Student: The target is a bacterial BrnT family toxin: MKFEWDDLKARRNAAKHGVSFKIATYAFDDPHGIVIDDNEHSLYEIRQLLVADSIQGILTVSFTTRSQGQIIRIINARQATHNERRVYNENKGG

The starting design is a 93-residue minibinder: MTFEEYLEIVRKKAYKILKDRKLIDEFIEEARKIYNSNISKEEKIMRLMKAINTFQIQARPALQASPPPKEKFDELMKLAKEAKKTMKKIVLQ

Modelled complex:
């Protein structure tokens, strides 16, 4: 699976959330990751959320796909909320 | 239920959700290879869950409309969640 992003957006994301998009790529290797749709932002472009563990803890990563799903375009990455971590841990334990 | 019997159930449900049958068949073949490989049950479960995540991500744009009909989208998410639970159960039995 290949990754891409806008470099300026990556710098803004790191400044705002303390999460690099490079670190966010590791979340896609978590077998316990939860993929959900982001319908609020899917008017023209399909956006999805990944809630998954990384080397910096559980992240929520907003992404879209390119090249028929072969390329992941990272749009936003942040630490998972308390609720998102709870759902992740319950799914992993279940 | 055997793993192969469950793969057929998944294939039939996925064919009703997606037009991209090649994507579905590639996932089914990968899942079959993982299950039949000479690795631990724990590794099989982890690799199957990763394969399901990859399929779910790749299948999303293959749902014809953007935004897709909510029903097809919900069906894909439900299928992925159930496959994770059921394939884990089959591997562990």
């Amino acid at each position: 699976m290949k990754f891409e992003w806008d470099d300026l957006k990556a710098r803004r994301n790191a400044a705002k959330h303390g999460v690099s998009f490079k670190i966010a790529t590791y979340a896609f290797d978590d077998p316990h990751g939860i993929v959900i749709d982001d319908n609020e932002h899917s008017l023209y472009e399909i956006r999805q959320l990944l809630v998954a563990d990384s080397i910096q803890g559980i992240l929520t990563v907003s992404f879209t796909t390119r090249s028929q799903g072969q390329i992941i375009r990272i749009i936003n990455a942040r630490q998972a909320t308390h609720n998102e971590r709870r759902v992740y841990n319950e799914n992993k334990g279940g | 239920m055997t793993f192969e019997e469950y793969l057929e159930i998944v294939r039939k449900k996925a064919y009703k959700i997606l037009k991209d049958r090649k994507l579905i068949d590639e996932f089914i073949e990968e899942a079959r290879k993982i299950y039949n490989s000479n690795i631990s049950k724990e590794e099989k479960i982890m690799r199957l869950m990763k394969a399901i995540n990859t399929f779910q991500i790749q299948a999303r744009p293959a749902l014809q409309a953007s935004p897709p009909p909510k029903e097809k989208f919900d069906e894909l998410m439900k299928l992925a969640k159930e496959a994770k639970k059921t394939m884990k159960k089959i591997v562990l039995q």

Where do they meet?

Tutor: The site spans the target's Phe28 to Gly33, a strand surface including Val35, Ile36, Asp37, Gln48 and Phe63, and loop residues such as Met1, Ile46 and Gly69. The binder covers it with helix 3, helped by helix 4. All structures and outcomes here are computed from predicted models, and none is measured. Each trial is compared with the template, the best design up to that point.

Student: The first trial is Ile57→Val. The binder's Ile57, in helix 3, rests against the target's Phe28, Val35 and Phe63. What happens?

Tutor: The calculation strongly disfavors it, and no reliable complex emerges. Valine is only one carbon smaller, so this hydrophobic patch probably needs the full reach of isoleucine.

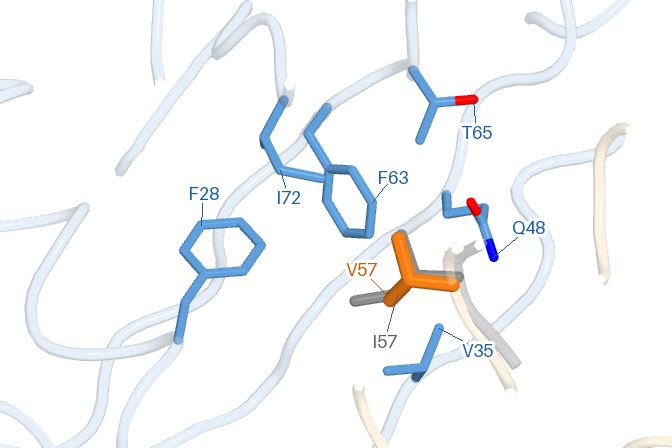
Ile57→Val near the target's Phe28, Val35 and Phe63, with the old side chain gray, the new one orange and target residues blue. The close-ups each come from a single predicted structure, whose polar contacts are dashed; some don't hold up in repeat predictions, and the text doesn't count them.

Student: Next is Pro68→Leu, in a binder loop that makes no consistent contact with the target.

Tutor: It is predicted to bind better and becomes the template. Leu68 also stays clear of the target, and the binder's Gln56 loses its hydrogen bond to the Val35 backbone, so the contacts don't explain the gain. Replacing proline may let the loop settle differently.

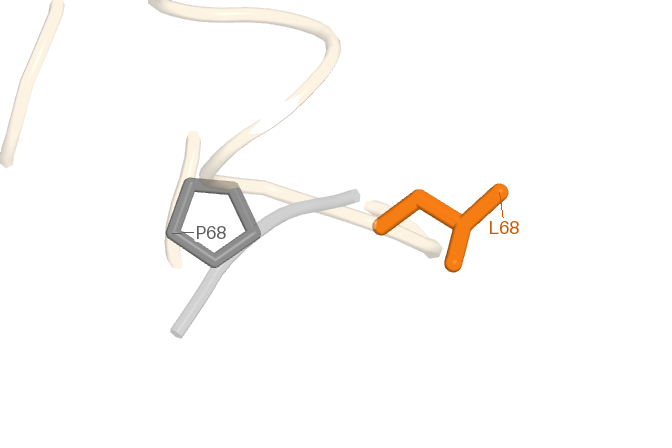
Pro68→Leu, with the old binder overlaid on the new pose and no target residue near enough to draw.

Student: What about Ile57→Gln/Phe73→Tyr? Ile57 covers that hydrophobic patch, and Phe73, in helix 4, lies against the target's Asp37.

Tutor: Predicted binding is much weaker, with no trustworthy placement of the binder. A polar amide among nonpolar side chains is a likely cause, but the tyrosine could contribute too.

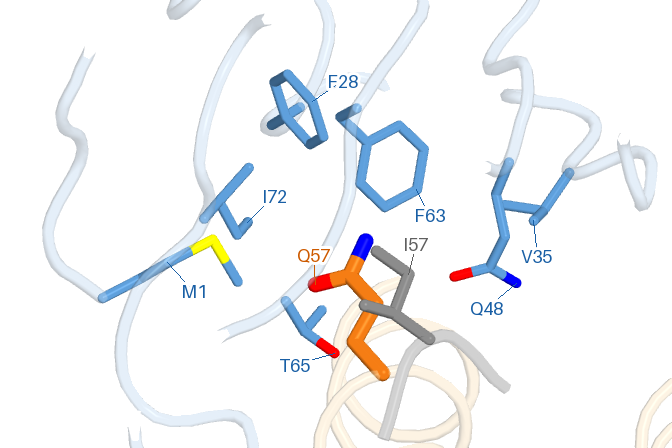
Ile57→Gln beside the target's Phe28, Val35 and Phe63.

Student: And Lys50→Leu? This helix 3 lysine touches the target's Asp29 and Pro31.

Tutor: The predicted effect is strongly negative, and the binding arrangement becomes uncertain. Leucine removes a positive charge beside an aspartate, which may matter in this particular template.

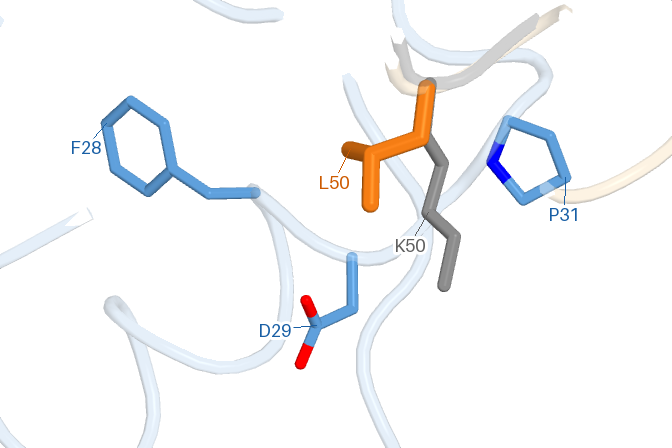
Lys50→Leu overlaid on the earlier design's pose, near the target's Phe28, Asp29 and Pro31.

Student: Then comes Lys50→His/Gln64→Val, changing that lysine along with a helix 3 glutamine that leans on the target's Ile46.

Tutor: This is a poorer predicted binder. His50 hydrogen-bonds to the Phe28 backbone and still touches Asp29, but loses Pro31, while Val64 stays against Ile46. The mostly neutral histidine may suit Asp29 less well, or the branched valine may suit the helix less well. The pair doesn't separate them.

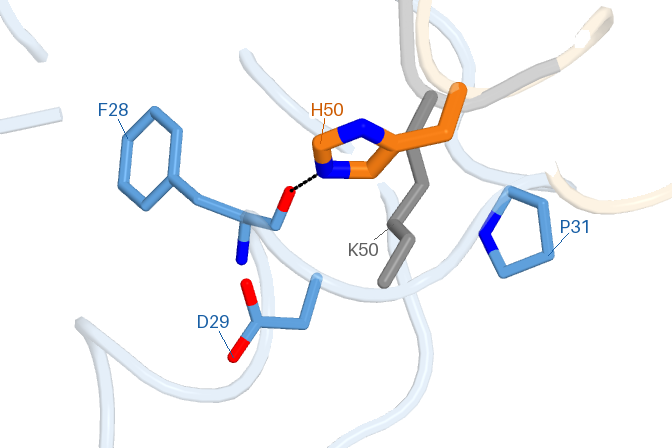
Lys50→His with the target's Phe28, Asp29 and Pro31.

Student: How does Gln64→Leu/Lys84→Asp fare? Gln64 meets Ile46, and Lys84, in helix 4, hydrogen-bonds to the backbone of the target's Gly33.

Tutor: It is predicted to bind far worse, and has no dependable docked structure. Aspartate cannot donate that hydrogen bond and brings negative charge toward an already acidic site, though the leucine may share the blame.

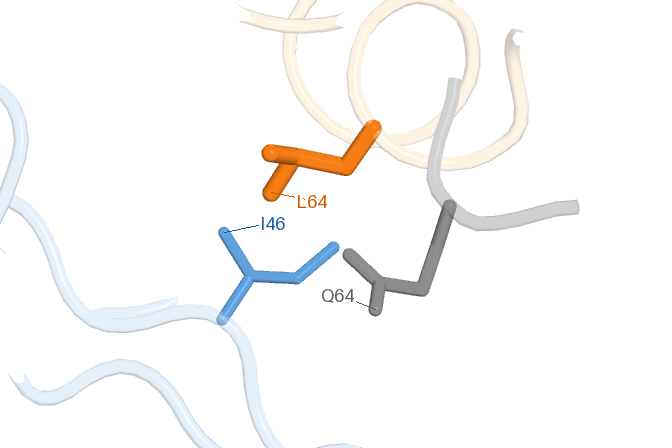
Gln64→Leu next to the target's Ile46.

Student: Now Pro61→Phe. This helix 3 proline only grazes the target's Ile46 and Thr65.

Tutor: The edit is disfavored by the calculation. Phe61 reaches the target's Gln68 and Gly69, while the binder's Gln58 loses its contact with Gly69. The large ring seems to displace a neighbor, and losing proline may also alter the shape of the helix.

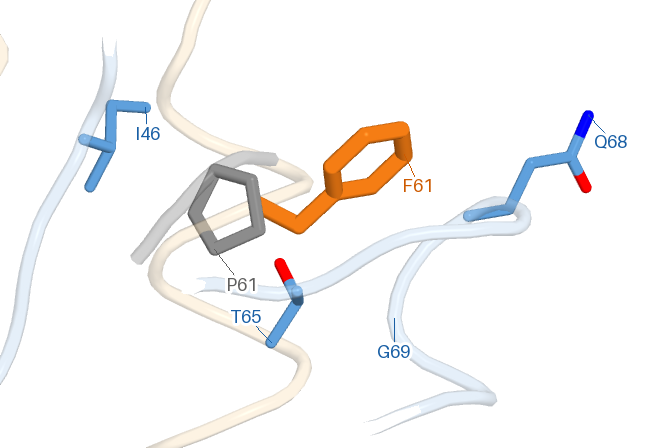
Pro61→Phe among the target's Ile46, Thr65, Gln68 and Gly69.

Student: What does Gln64→Met do alone, at the position facing the target's Ile46?

Tutor: Predicted binding is much weaker. Met64 still touches Ile46, so the contacts offer no explanation. Every nonpolar replacement here has been part of a poorer design, which hints that the polar amide is useful, but only this trial isolates the position.

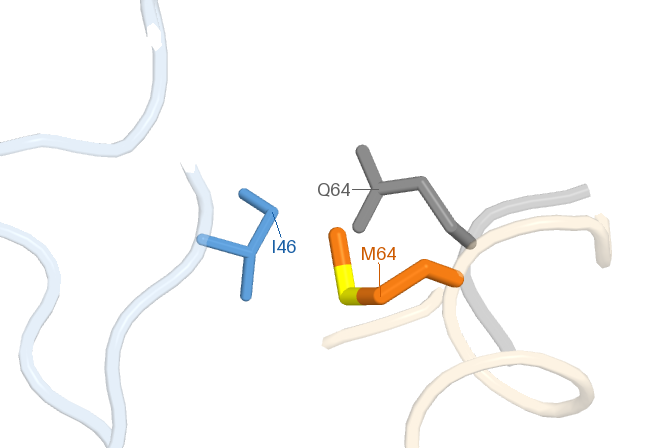
Gln64→Met alongside the target's Ile46.

Student: And Lys84→Asn, changing the residue that bonds to the target's Gly33 backbone?

Tutor: The calculation disfavors it heavily and cannot place the binder with confidence. Asparagine can donate hydrogen bonds, but it is short and uncharged. Like aspartate, it lacks lysine's reach and positive charge, and either could be what matters.

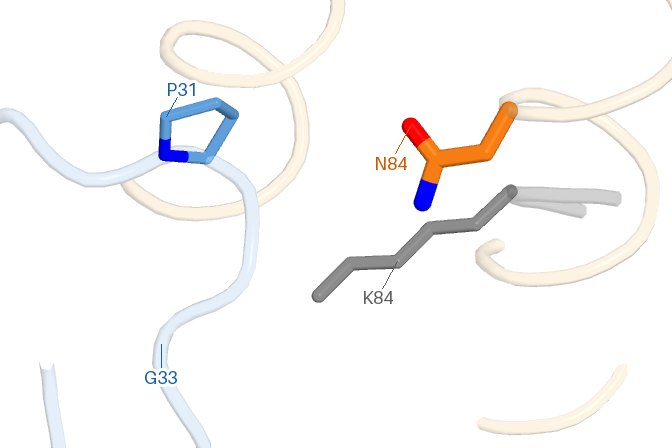
Lys84→Asn near the target's Pro31 and Gly33.

Student: Next is Met49→Phe/Glu71→Lys. Met49, in helix 3, lies over the target's Pro31 and His32, while Glu71, in helix 4, has no lasting target contact.

Tutor: The predicted effect is positive, and both edits join Leu68 in the template. Phe49 keeps the same partners, and a flat aromatic ring may fit proline and histidine rings better than a flexible methionine. Lys71 remains away from the target, though its charge could complement the acidic site from a distance. Neither edit can be credited alone.

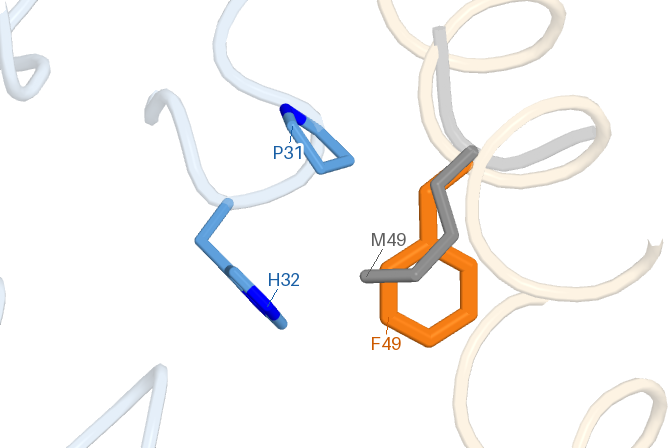
Met49→Phe with the target's Pro31 and His32.

Student: What about Thr54→Ile, where helix 3 touches the target's Met1?

Tutor: Predicted binding is about the same, so the template keeps threonine. Ile54 still meets Met1, while the binder's Phe73 loses a contact with Ile36 and Lys84 loses its bond to Gly33. Better nonpolar contact might offset those losses. It also suggests that Lys84 offers more than that hydrogen bond.

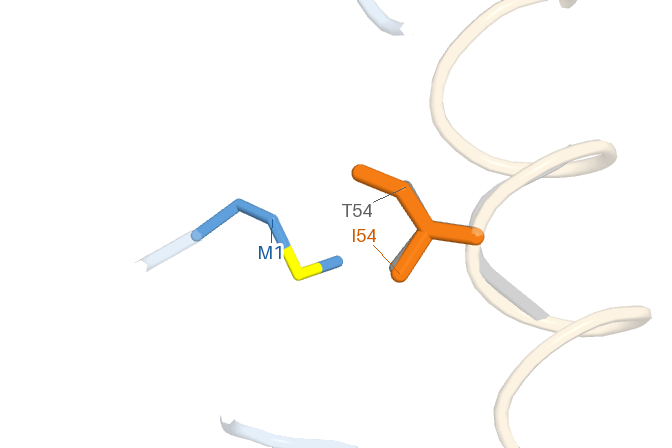
Thr54→Ile beside the target's Met1.

Student: Then Phe49→Trp/Arg60→Lys. Phe49 covers Pro31 and His32. Arg60, in helix 3, forms a salt bridge with the target's Asp37 and lies along Ile46 and Gln48.

Tutor: That variant is predicted to bind worse. Trp49 has the same neighbors. Lys60 keeps the salt bridge, still touches Ile46 and Gln48, and adds a hydrogen bond to the target's Arg47 backbone, while the binder's Asn53 gains one to the Gly33 backbone. So extra bonds don't guarantee a better prediction. Tryptophan may be too bulky, or lysine may fit Asp37 less snugly than arginine's broad, flat tip.

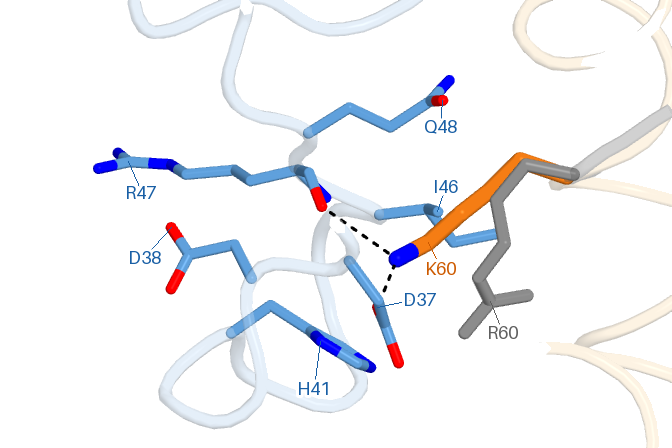
Arg60→Lys near the target's Asp37, Ile46, Arg47 and Gln48.

Student: How about Arg60→Val by itself, at that same spot by Asp37, Ile46 and Gln48?

Tutor: It is a far poorer predicted binder. Val60 still touches Ile46 and Gln48, and the binder's Pro61 picks up the target's Gln68, but the salt bridge is gone. Leaving Asp37 without its charged partner is the likely cost.

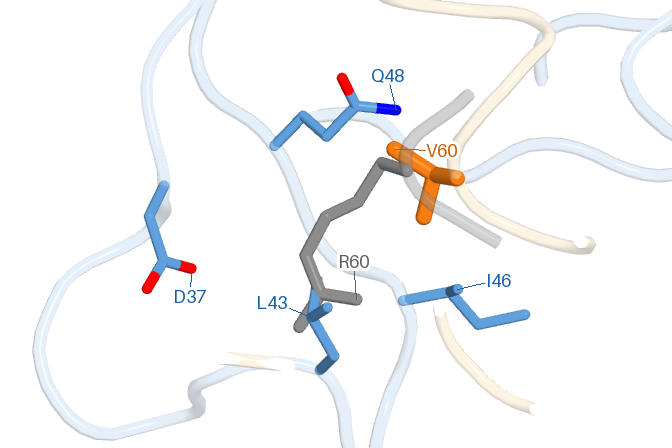
Arg60→Val with the target's Asp37, Ile46 and Gln48.

Student: Now Met46→Asn/Ile57→Gln, both in helix 3. Met46 rests on the target's Pro31, and Ile57 on Phe28, Val35 and Phe63.

Tutor: The predicted effect is sharply negative, with no convincing bound structure. Both edits put polar groups against nonpolar surfaces. Gln57 has now appeared in two heavily disfavored pairs, which makes it suspect, though the effect of Asn46 is unknown.

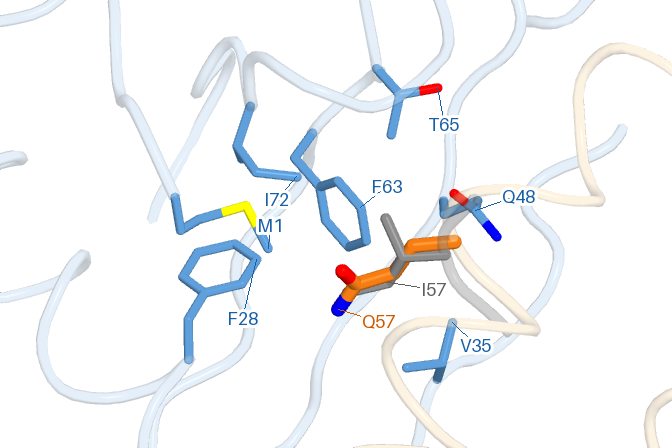
Ile57→Gln facing the target's Phe28, Val35 and Phe63.

Student: What of Phe49→His/Gln56→Tyr? Phe49 sits on Pro31 and His32, and Gln56, in helix 3, sits against the target's Val35.

Tutor: The pair is strongly disfavored by the calculation, leaving the binder's position in doubt. Histidine gives Pro31 a smaller, more polar ring, and tyrosine may crowd the strand at Val35. Either could be responsible.

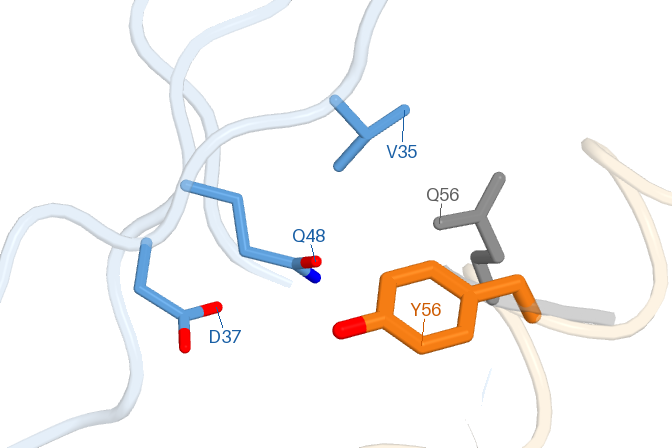
Gln56→Tyr near the target's Val35, Asp37 and Gln48.

Student: And Lys50→Leu on the present template? Here Lys50 touches Asp29 and Pro31 and forms a salt bridge with Asp29.

Tutor: This time the predicted effect is roughly neutral, and lysine stays. Leu50 touches both residues without the salt bridge, and the binder's Gln58 gains a hydrogen bond to the Gly69 backbone. The same edit was heavily disfavored before Phe49 and Lys71 arrived. Perhaps they steady the interface enough to make this charge dispensable. An edit's effect can depend on its template.

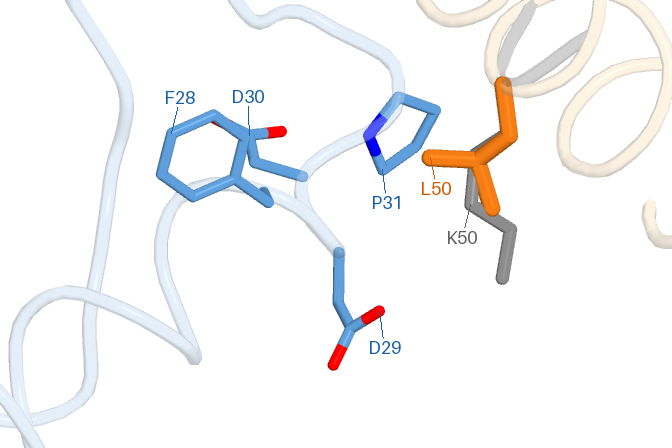
Lys50→Leu beside the target's Phe28, Asp29, Asp30 and Pro31.

Student: Which design is best overall?

Tutor: The one carrying Met49→Phe/Pro68→Leu/Glu71→Lys. It is predicted to bind far better than the start, with a confidently modelled interface. Its sequence is: MTFEEYLEIVRKKAYKILKDRKLIDEFIEEARKIYNSNISKEEKIMRLFKAINTFQIQARPALQASPLPKKKFDELMKLAKEAKKTMKKIVLQ

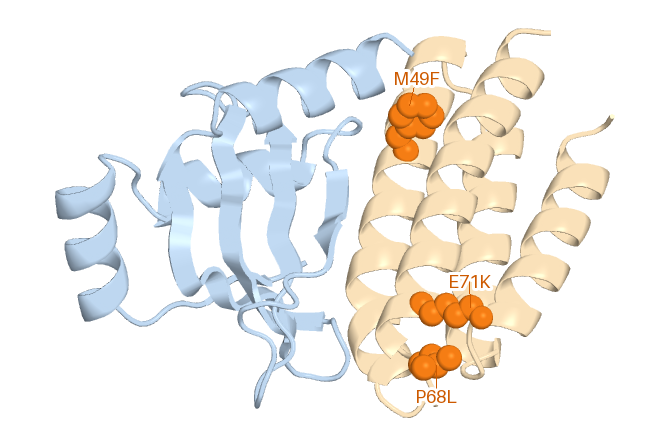
The whole final complex, with the target pale blue, the binder pale orange and side chains that differ from the start as orange spheres.

Student: So what does this target want from a binder?

Tutor: The predictions favor a helix that combines close hydrophobic fit with well-placed positive charge. The binder's Ile57 fills the patch formed by the target's Phe28, Val35 and Phe63, and Arg60 pairs with Asp37. Met46 and Phe49 give Pro31 nonpolar cover, with the ring also meeting His32, and Asn53 hydrogen-bonds to the Asp30 and Pro31 backbone. The long, positive Lys84 is favored near Gly33, as is Gln64 beside Ile46. Lys50 pairs with Asp29, although leucine is tolerated there in the final design, as is isoleucine at 54. Away from the interface, Leu68 is favored, and Lys71 is favored together with Phe49.

The predictions argue against shrinking position 57, and probably against making it polar. They also disfavor a short, uncharged residue at 60 or 84, phenylalanine at 61 and methionine at 64. Histidine or tryptophan at 49 and tyrosine at 56 deserve caution, though they appear only in paired edits.